Mutating a minibinder against an Oceanisphaera cation transporter

The target was a cation transporter from Oceanisphaera, possibly a single domain of it.

Target sequence: MITLTRLLAETSKVDRLVIQSHDMCMYLVELTLAGKPEVLAGEDGRPRVFRSIEHIKEALAELEVAGAVLVQHSPYHEMIGLAEESVPPLELDIVWPARQLG

Starting binder sequence: SERLRALNDAITIAHNALYGFKSEKAEKAILKAFKDLSDKELDELFDEYMEIMKGDLTEKSLNQLKENFKILKKFVKENR

A model of the two together, with the target as the first chain:
């Protein structure tokens, strides 16, 4: 995991951004940094929850993001308790804004 | 809104159906949420959903959501 503060201090480019969505108000962020996967953490050391994609874009506005996707998970996959290993998640390409410095 | 969240889930379920995965629970939940809506009301709800999503997604991905909605709408219409 990496905090937003550390990410902004140590990184200028994100290779891939994955926003994990379980509903329209709970978003988790995963980042690939120089080929290494990381989860964006809050200051409490837990995964940081965002309430909108716009808030994620604002928080990461200073970073160059090469590609971003939204992954939406089936609620009934989770409720059944059986792995549906052959079901690809719904992946939606995100329009990511150009890097903003200051 | 609870109805927009239900629509988001149903669009994801429609994606799974394209890959041949169906769930009786999922189908019942879709009908419980939407069978009392007219086709016009369902279209209006989807328009609201797309206004939320259009600022964030590429045109390719917005088109995928439209195709998933067509599958969902056909299912609701046939089972109403």

All structures and binding outcomes described here were predicted by computation, and none was measured.

Candidate 1 made R5Y+A29R+L57W in the starting binder, the initial template. R5 had grazed target M24, A29 had rested on target Y76, and loop residue L57 had packed against target L92. The mutations were expected to hurt badly, and the template was kept. No reliable binding pose emerged, so there were no contacts to explain why, although larger side chains at 29 and 57 may have crowded the interface.

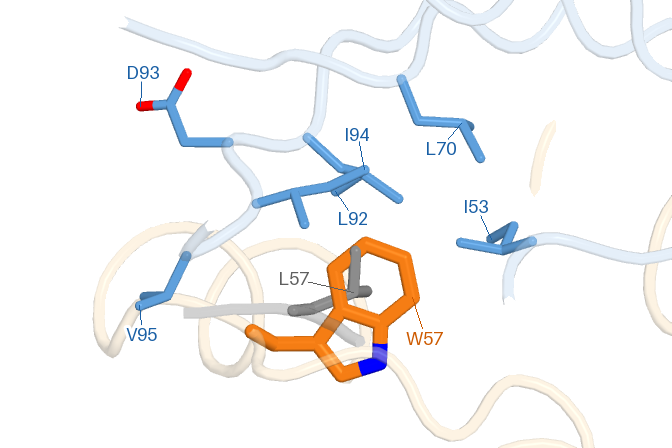
L57W near target I53, L70 and L92 to V95, with the old side chain in gray, the new one in orange and target residues in blue. Dashes in these pictures mark polar contacts in a single prediction; the discussion ignores those that don't recur across predictions.

Candidate 2 was H15Y+K22R+N68I. In helix 1, H15 had hydrogen-bonded to the backbone of target P88 and lain against target P89 and L90. Loop residue K22 had no lasting contact, and N68 in helix 4 had just reached target L90. This set was expected to help and became the template. Y15 kept the histidine's contacts and added a hydrogen bond to the target P89 backbone, I68 packed against target L90, and R22 stayed free. Better coverage of this nonpolar patch probably mattered, though neither Y15 nor I68 was tested alone.

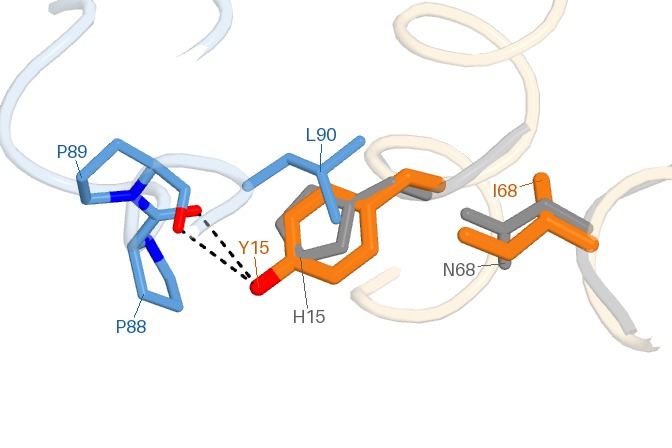
H15Y and N68I beside target P88, P89 and L90.

Candidate 3 carried D9N+T12I+A26G. D9 and T12 in helix 1 had touched target P75 and S74, respectively, and A26 in helix 2 had met target Y76. Little change was expected, so the template stayed. N9 added a hydrogen bond to target D23, and I12 spread across target Q72 to S74. Those gains may have been offset as G26 nearly lost target Y76 and binder I52 left target M24.

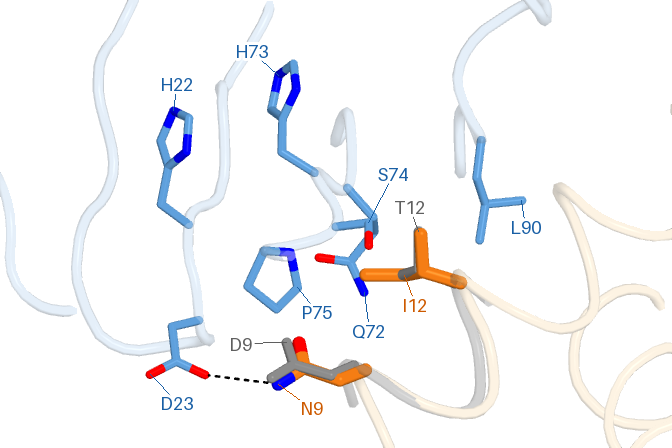
T12I and D9N with target D23 and Q72 to P75.

Candidate 4 combined L4M+Y15R+A26N+I52Q. L4 had brushed target M24, I52 in helix 3 had packed against it, Y15 had held target P88 to L90, and A26 had touched target Y76. The combination was expected to hurt and was dropped. M4 gained packing on target M24 as Q52 largely lost it, and N26 stayed on target Y76. R15 preserved the backbone hydrogen bonds but no longer covered target P89. Lost nonpolar packing was a plausible cause.

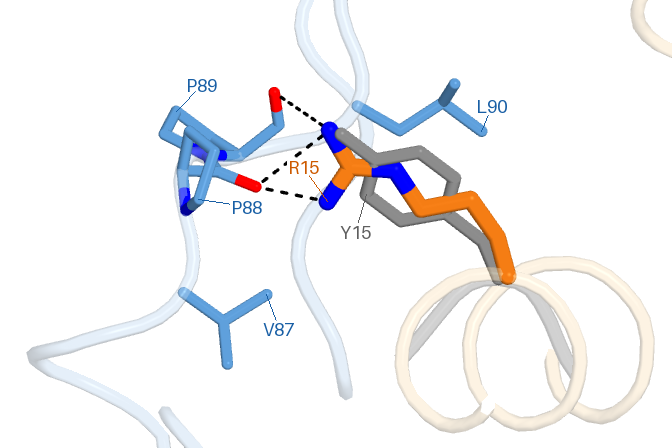
Y15R alongside target V87 to L90.

In candidate 5, Y15F+Y19N+F21V+Q64A, Y15 had engaged target P88 to L90, Y19 had leaned on target P88, loop residue F21 had covered target S86 and V87, and Q64 had skimmed target L90 to L92. These mutations were expected to hurt and were not kept. F15 still packed but lacked the hydroxyl for hydrogen bonding. N19 hardly reached target P88, V21 retained only target V87, and A64 had no steady partner. The thinning of several contacts at once probably accounted for the decline.

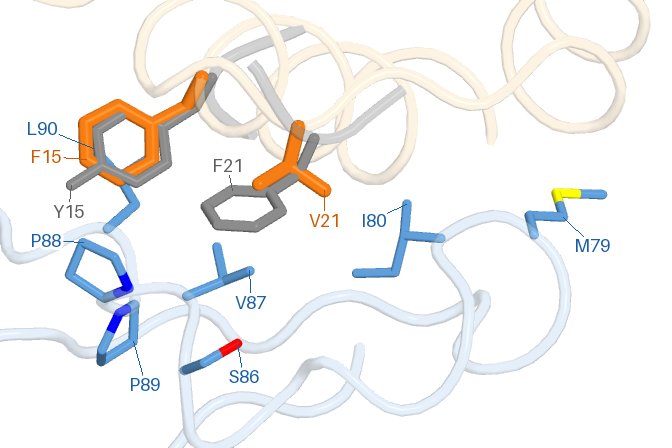
F21V and Y15F near target M79 and S86 to L90.

Candidate 6 was Y15Q+K25G+K40E+S61T. Y15 had bound target P88 to L90, K25 had lain on target Y76, and K40 had no steady contact. S61 in helix 4 had packed against target L92 and hydrogen-bonded to the target D93 backbone. Expected to hurt severely, the candidate was discarded. It could not be placed confidently on the target. Loss of the ring at 15, a helix-weakening glycine and an extra methyl at 61 were all possible causes.

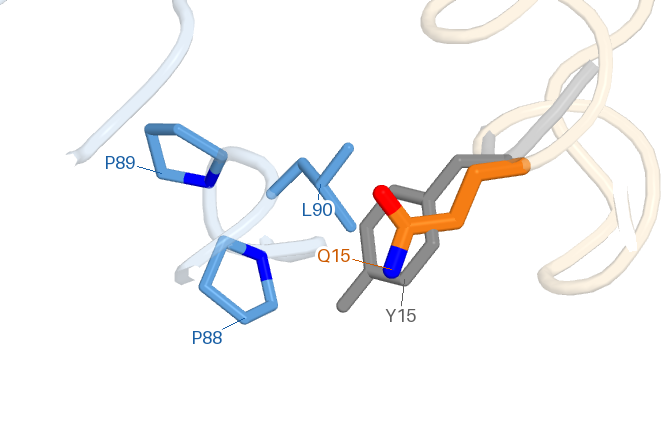
Y15Q with target P88, P89 and L90.

Candidate 7 introduced D9N+T12I+F21K, where D9 had contacted target P75, T12 target S74, and F21 target S86 and V87. It was expected neither to help nor to hurt, and the template stood. N9 again bonded to target D23, I12 covered target Q72 to S74, and K21 lay against target E84 and V87. Binder R5 gained a salt bridge to target D23, while binder I52 lost target M24. Position 21 apparently did not require an aromatic ring.

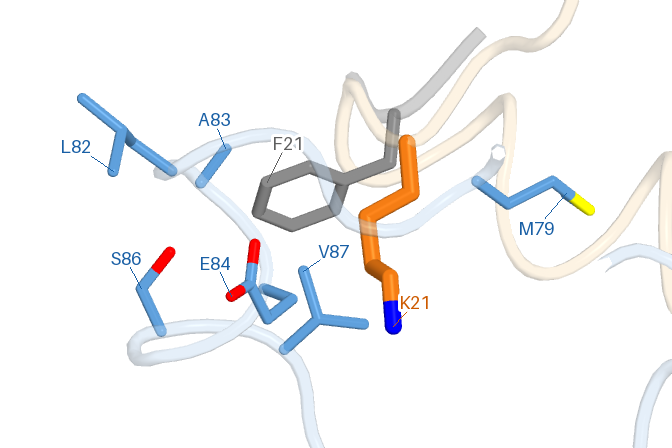
F21K among target M79, E84, S86 and V87.

Candidate 8 made N16Y+S61N+L65Q. N16 in helix 1 had touched target V87, while S61 and L65 in helix 4 had both met target L92, with S61 also bonding to the target D93 backbone. The set was expected to hurt greatly and was rejected. No dependable pose was found. Polar amides may have suited the target leucine poorly, or tyrosine may have been too large at 16.

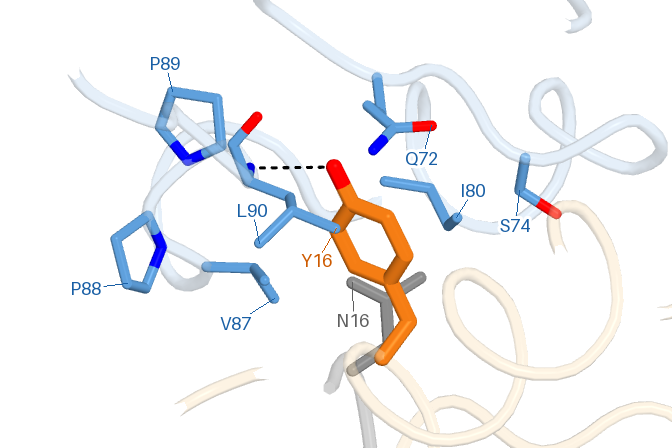
N16Y near target Q72, S74 and V87 to L90.

Candidate 9 paired N8S+Y49W. Both N8 in helix 1 and Y49 in helix 3 had packed against target M24, and N8 had hydrogen-bonded to target Q72. The pair was expected to hurt, leaving the template unchanged. The new residues kept those contacts, and binder T12 and F21 picked up target Q72 and P88, respectively, but binder Y15 lost its hydrogen bonds. The binder may have shifted, though the contacts gave no clear explanation.

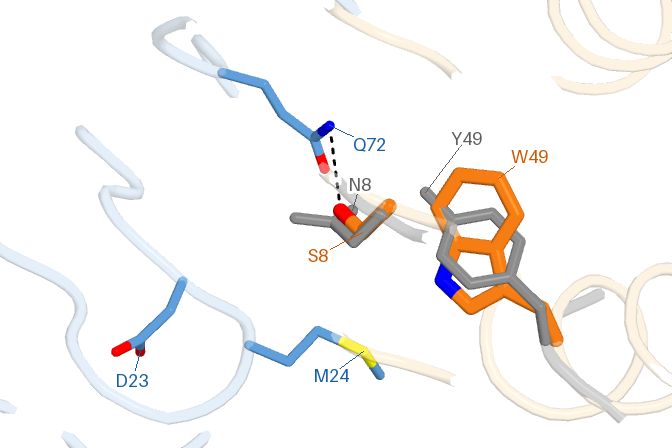
N8S and Y49W around target D23, M24 and Q72.

Candidate 10 was R22H+A29L+D56A+S61I. R22 had been free, A29 had touched target Y76, and S61 had held target L92 and D93. At the end of helix 3, D56 had packed against target I53, formed a salt bridge with target K57 and bonded backbone to backbone with target V95. The mutations were expected to hurt heavily and were set aside. No trustworthy pose remained. Alanine could not supply the salt bridge, nor isoleucine the serine hydroxyl, and either loss could have contributed.

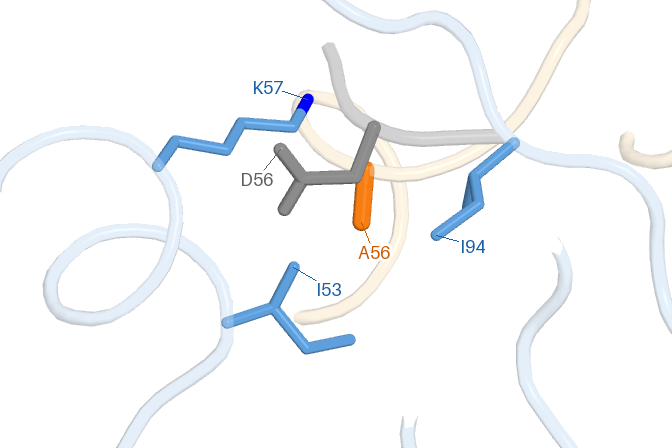
D56A beside target I53, K57 and I94.

Candidate 11, D9V+G55T, altered D9, which had rested on target P75, and G55 in helix 3, which had grazed target K57. It was expected to hurt and was not adopted. V9 and T55 made much the same contacts, but binder Y15 lost its hydrogen bonds and binder Y19 left target P88. Beta-branched residues tend to sit poorly in helices, so an indirect effect on binder shape was possible.

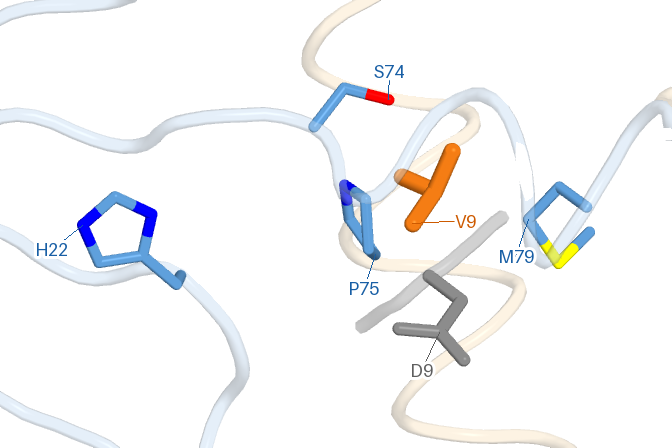
D9V near target H22, S74, P75 and M79.

Candidate 12 combined Y19K+F21K+A26G+G55Q. Y19 had leaned on target P88, F21 on target S86 and V87, and A26 on target Y76, while G55 had brushed target K57. Together they were expected to help, and this became the template. Both lysines lay against target V87, G26 and Q55 made only slight contact, and binder Y15 lost its hydrogen bonds, which were evidently dispensable here. The contacts did not explain the gain, although added positive charge may have suited a target loop bearing E78 and E84.

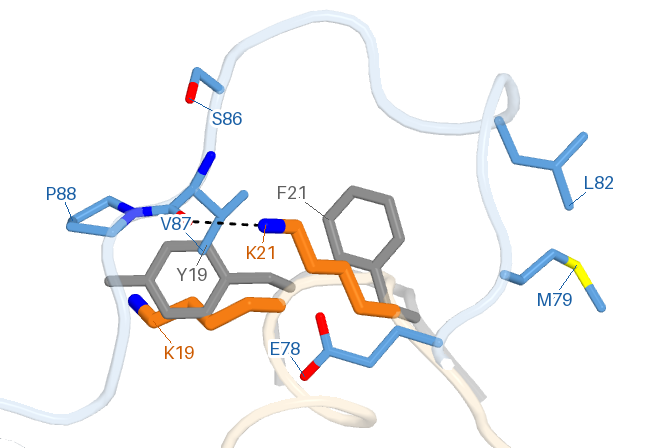
F21K and Y19K with target E78, M79 and S86 to P88.

Candidate 13 made I11V+N16K in helix 1. In the new template, I11 had only skimmed target L90, and N16 target S74. The pair was expected to make no real difference and was not carried forward. V11 remained marginal and K16 packed against target S74, suggesting that both sites tolerated some variation.

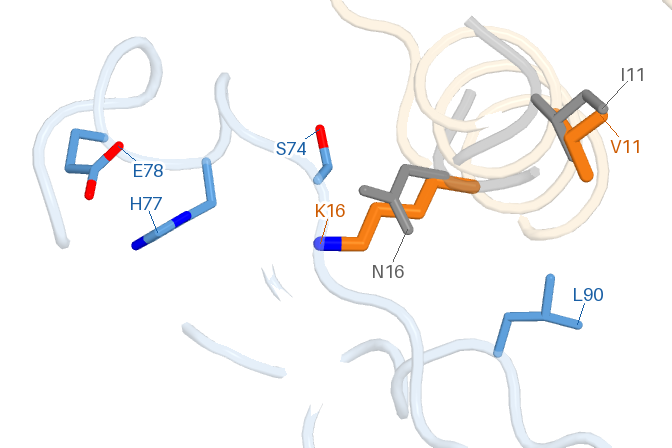
N16K and I11V near target S74, H77, E78 and L90.

Candidate 14 was Y15M+D56F. Y15 had packed against target L90, and D56 had engaged target I53, K57 and V95. These were expected to hurt substantially, so the template was retained. M15 still touched target L90, and F56 kept the packing and backbone bond but lost the salt bridge to target K57. Binder I68 left target L90, binder D9 came close to the like-charged target D23, and binder E24 gained a backbone hydrogen bond to target E78. Poorer charge pairing and looser packing likely shared the blame.

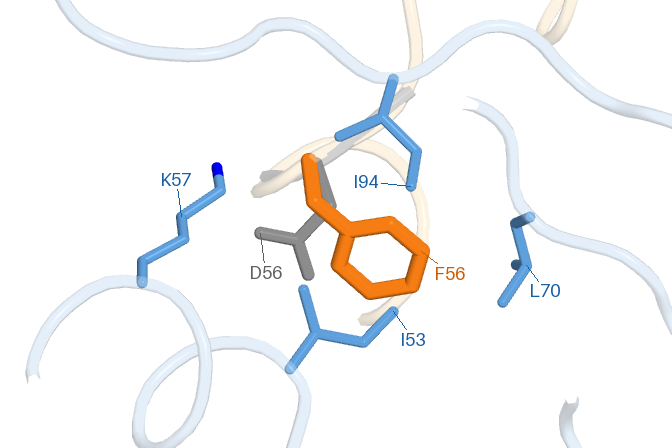
D56F among target I53, K57, L70 and I94.

Candidate 15 carried Y15L+R22L, where Y15 had covered target L90 and R22 had lightly touched target E78. The pair was expected to hurt sharply and was dropped. L15 still met target L90, while L22 had no steady contact. Such small contact changes did not account for the size of the effect, but the aromatic ring, the positive charge near target E78, or both may have mattered.

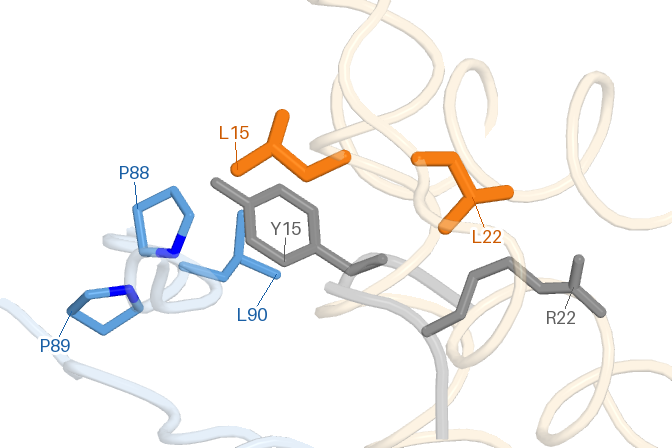
Y15L and R22L with target P88, P89 and L90.

Candidate 16 introduced N8E+Y15K+K25Q+Y49F. N8 and Y49 had packed against target M24, with N8 also bonding to target Q72. Y15 had rested on target L90, and K25 on target Y76. The candidate was expected to hurt badly and was discarded. Its pose was too uncertain to interpret. A glutamate near target D23 might have been repelled, and the ring at 15 was again absent.

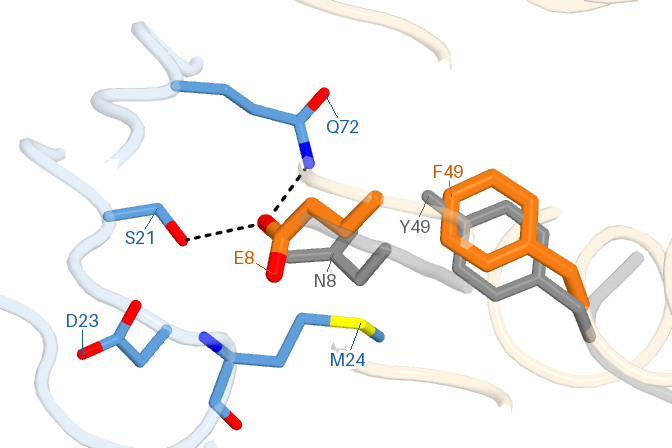
N8E and Y49F near target S21, D23, M24 and Q72.

In candidate 17, D9R+K21L+S61F, D9 had touched target P75, K21 target V87, and S61 target L92 and the D93 backbone. The mutations were expected to hurt greatly and were not kept. As with every other replacement of S61, no reliable pose emerged. That pattern suggested a site with room only for a small residue, though S61 was never mutated alone.

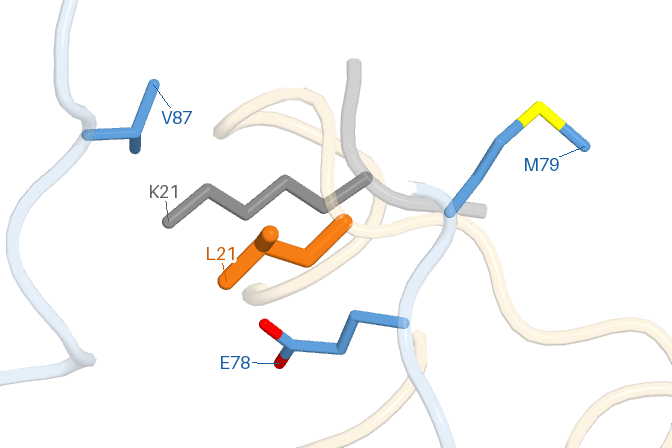
K21L laid onto the template's pose, beside target E78, M79 and V87.

Candidate 18 was I11S+T12Y+K21L. I11 had grazed target L90, T12 had sat against target Q72 to S74, and K21 had lain on target V87. This set was expected to hurt severely and was rejected. All three new residues made only glancing contacts, with Y12 displaced toward target P89 and L90, although binder Y49 gained a hydrogen bond to target Q72. Tyrosine was probably too bulky for a site that had accepted threonine and isoleucine.

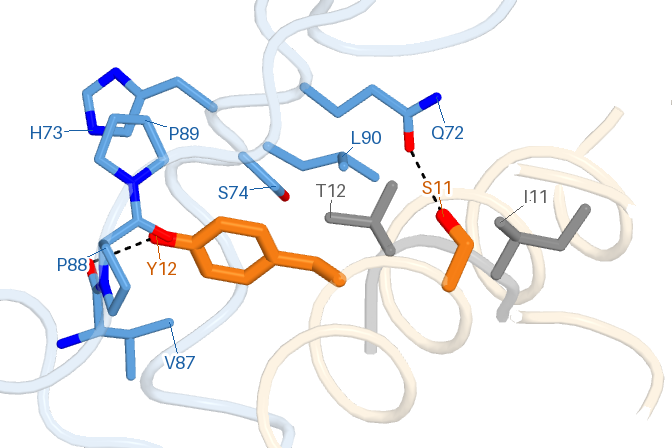
T12Y and I11S near target Q72 to S74 and V87 to L90.

Candidate 19 paired D9N+I30T. D9 had packed against target P75, and I30 in helix 2 had no steady target contact. The pair was expected to help and became the template. N9 kept target P75 and hydrogen-bonded to target D23, T30 stayed off the interface, and binder K21 gained a salt bridge to target E78. Replacing a carboxylate with an amide plausibly relieved repulsion from target D23. However, D9N had appeared in two neutral candidates, so it could not take sole credit.

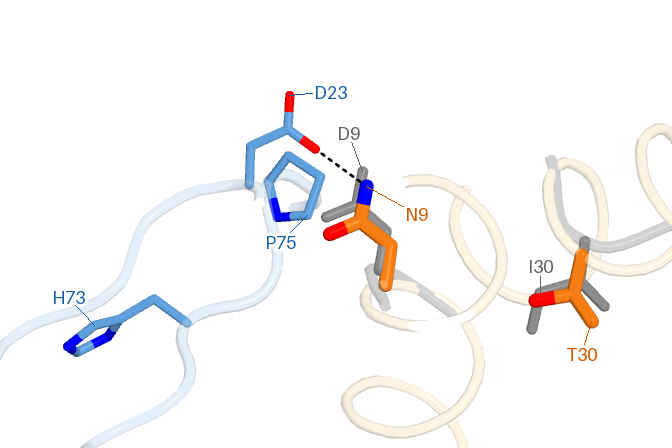
D9N and I30T with target D23, H73 and P75.

The best design overall was candidate 19, which carried D9N+H15Y+Y19K+F21K+K22R+A26G+I30T+G55Q+N68I. It was predicted to be far better than the starting binder, with a confidently modelled interface.

Final binder sequence: SERLRALNNAITIAYNALKGKRSEKGEKATLKAFKDLSDKELDELFDEYMEIMKQDLTEKSLNQLKEIFKILKKFVKENR

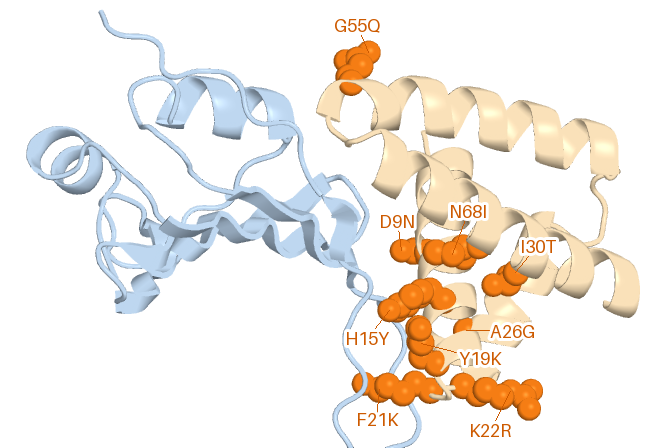
The whole final complex, with the target in pale blue, the binder in pale orange and side chains that differ from the start as orange spheres.

The predictions favored a binder that covered the target's nonpolar residues from P89 to L92 and bonded to the adjoining backbone. On the binder, this meant tyrosine at 15 and isoleucine at 68 over target L90, leucines at 57 and 65 on target L92, and T58 and a small S61 bonding to the target D93 backbone. An acidic D56 paired with target K57 while its backbone held target V95. Elsewhere, binder N8 and Y49 met target M24, a modestly sized residue at 12 fitted target Q72 to S74, and binder I13 and A29 packed against target Y76.

Near the target's acidic residues, the predictions favored neutral hydrogen-bond donors or positive charges: binder R5 and N9 at target D23, and binder N16 and K21 at target E78, with K19 close by on target V87. They disfavored candidates that replaced binder Y15, enlarged S61, removed the charge of D56, changed N8 and Y49 together, or put large side chains at 12 or 29. Because every candidate carried several mutations, these preferences were inferred from combinations.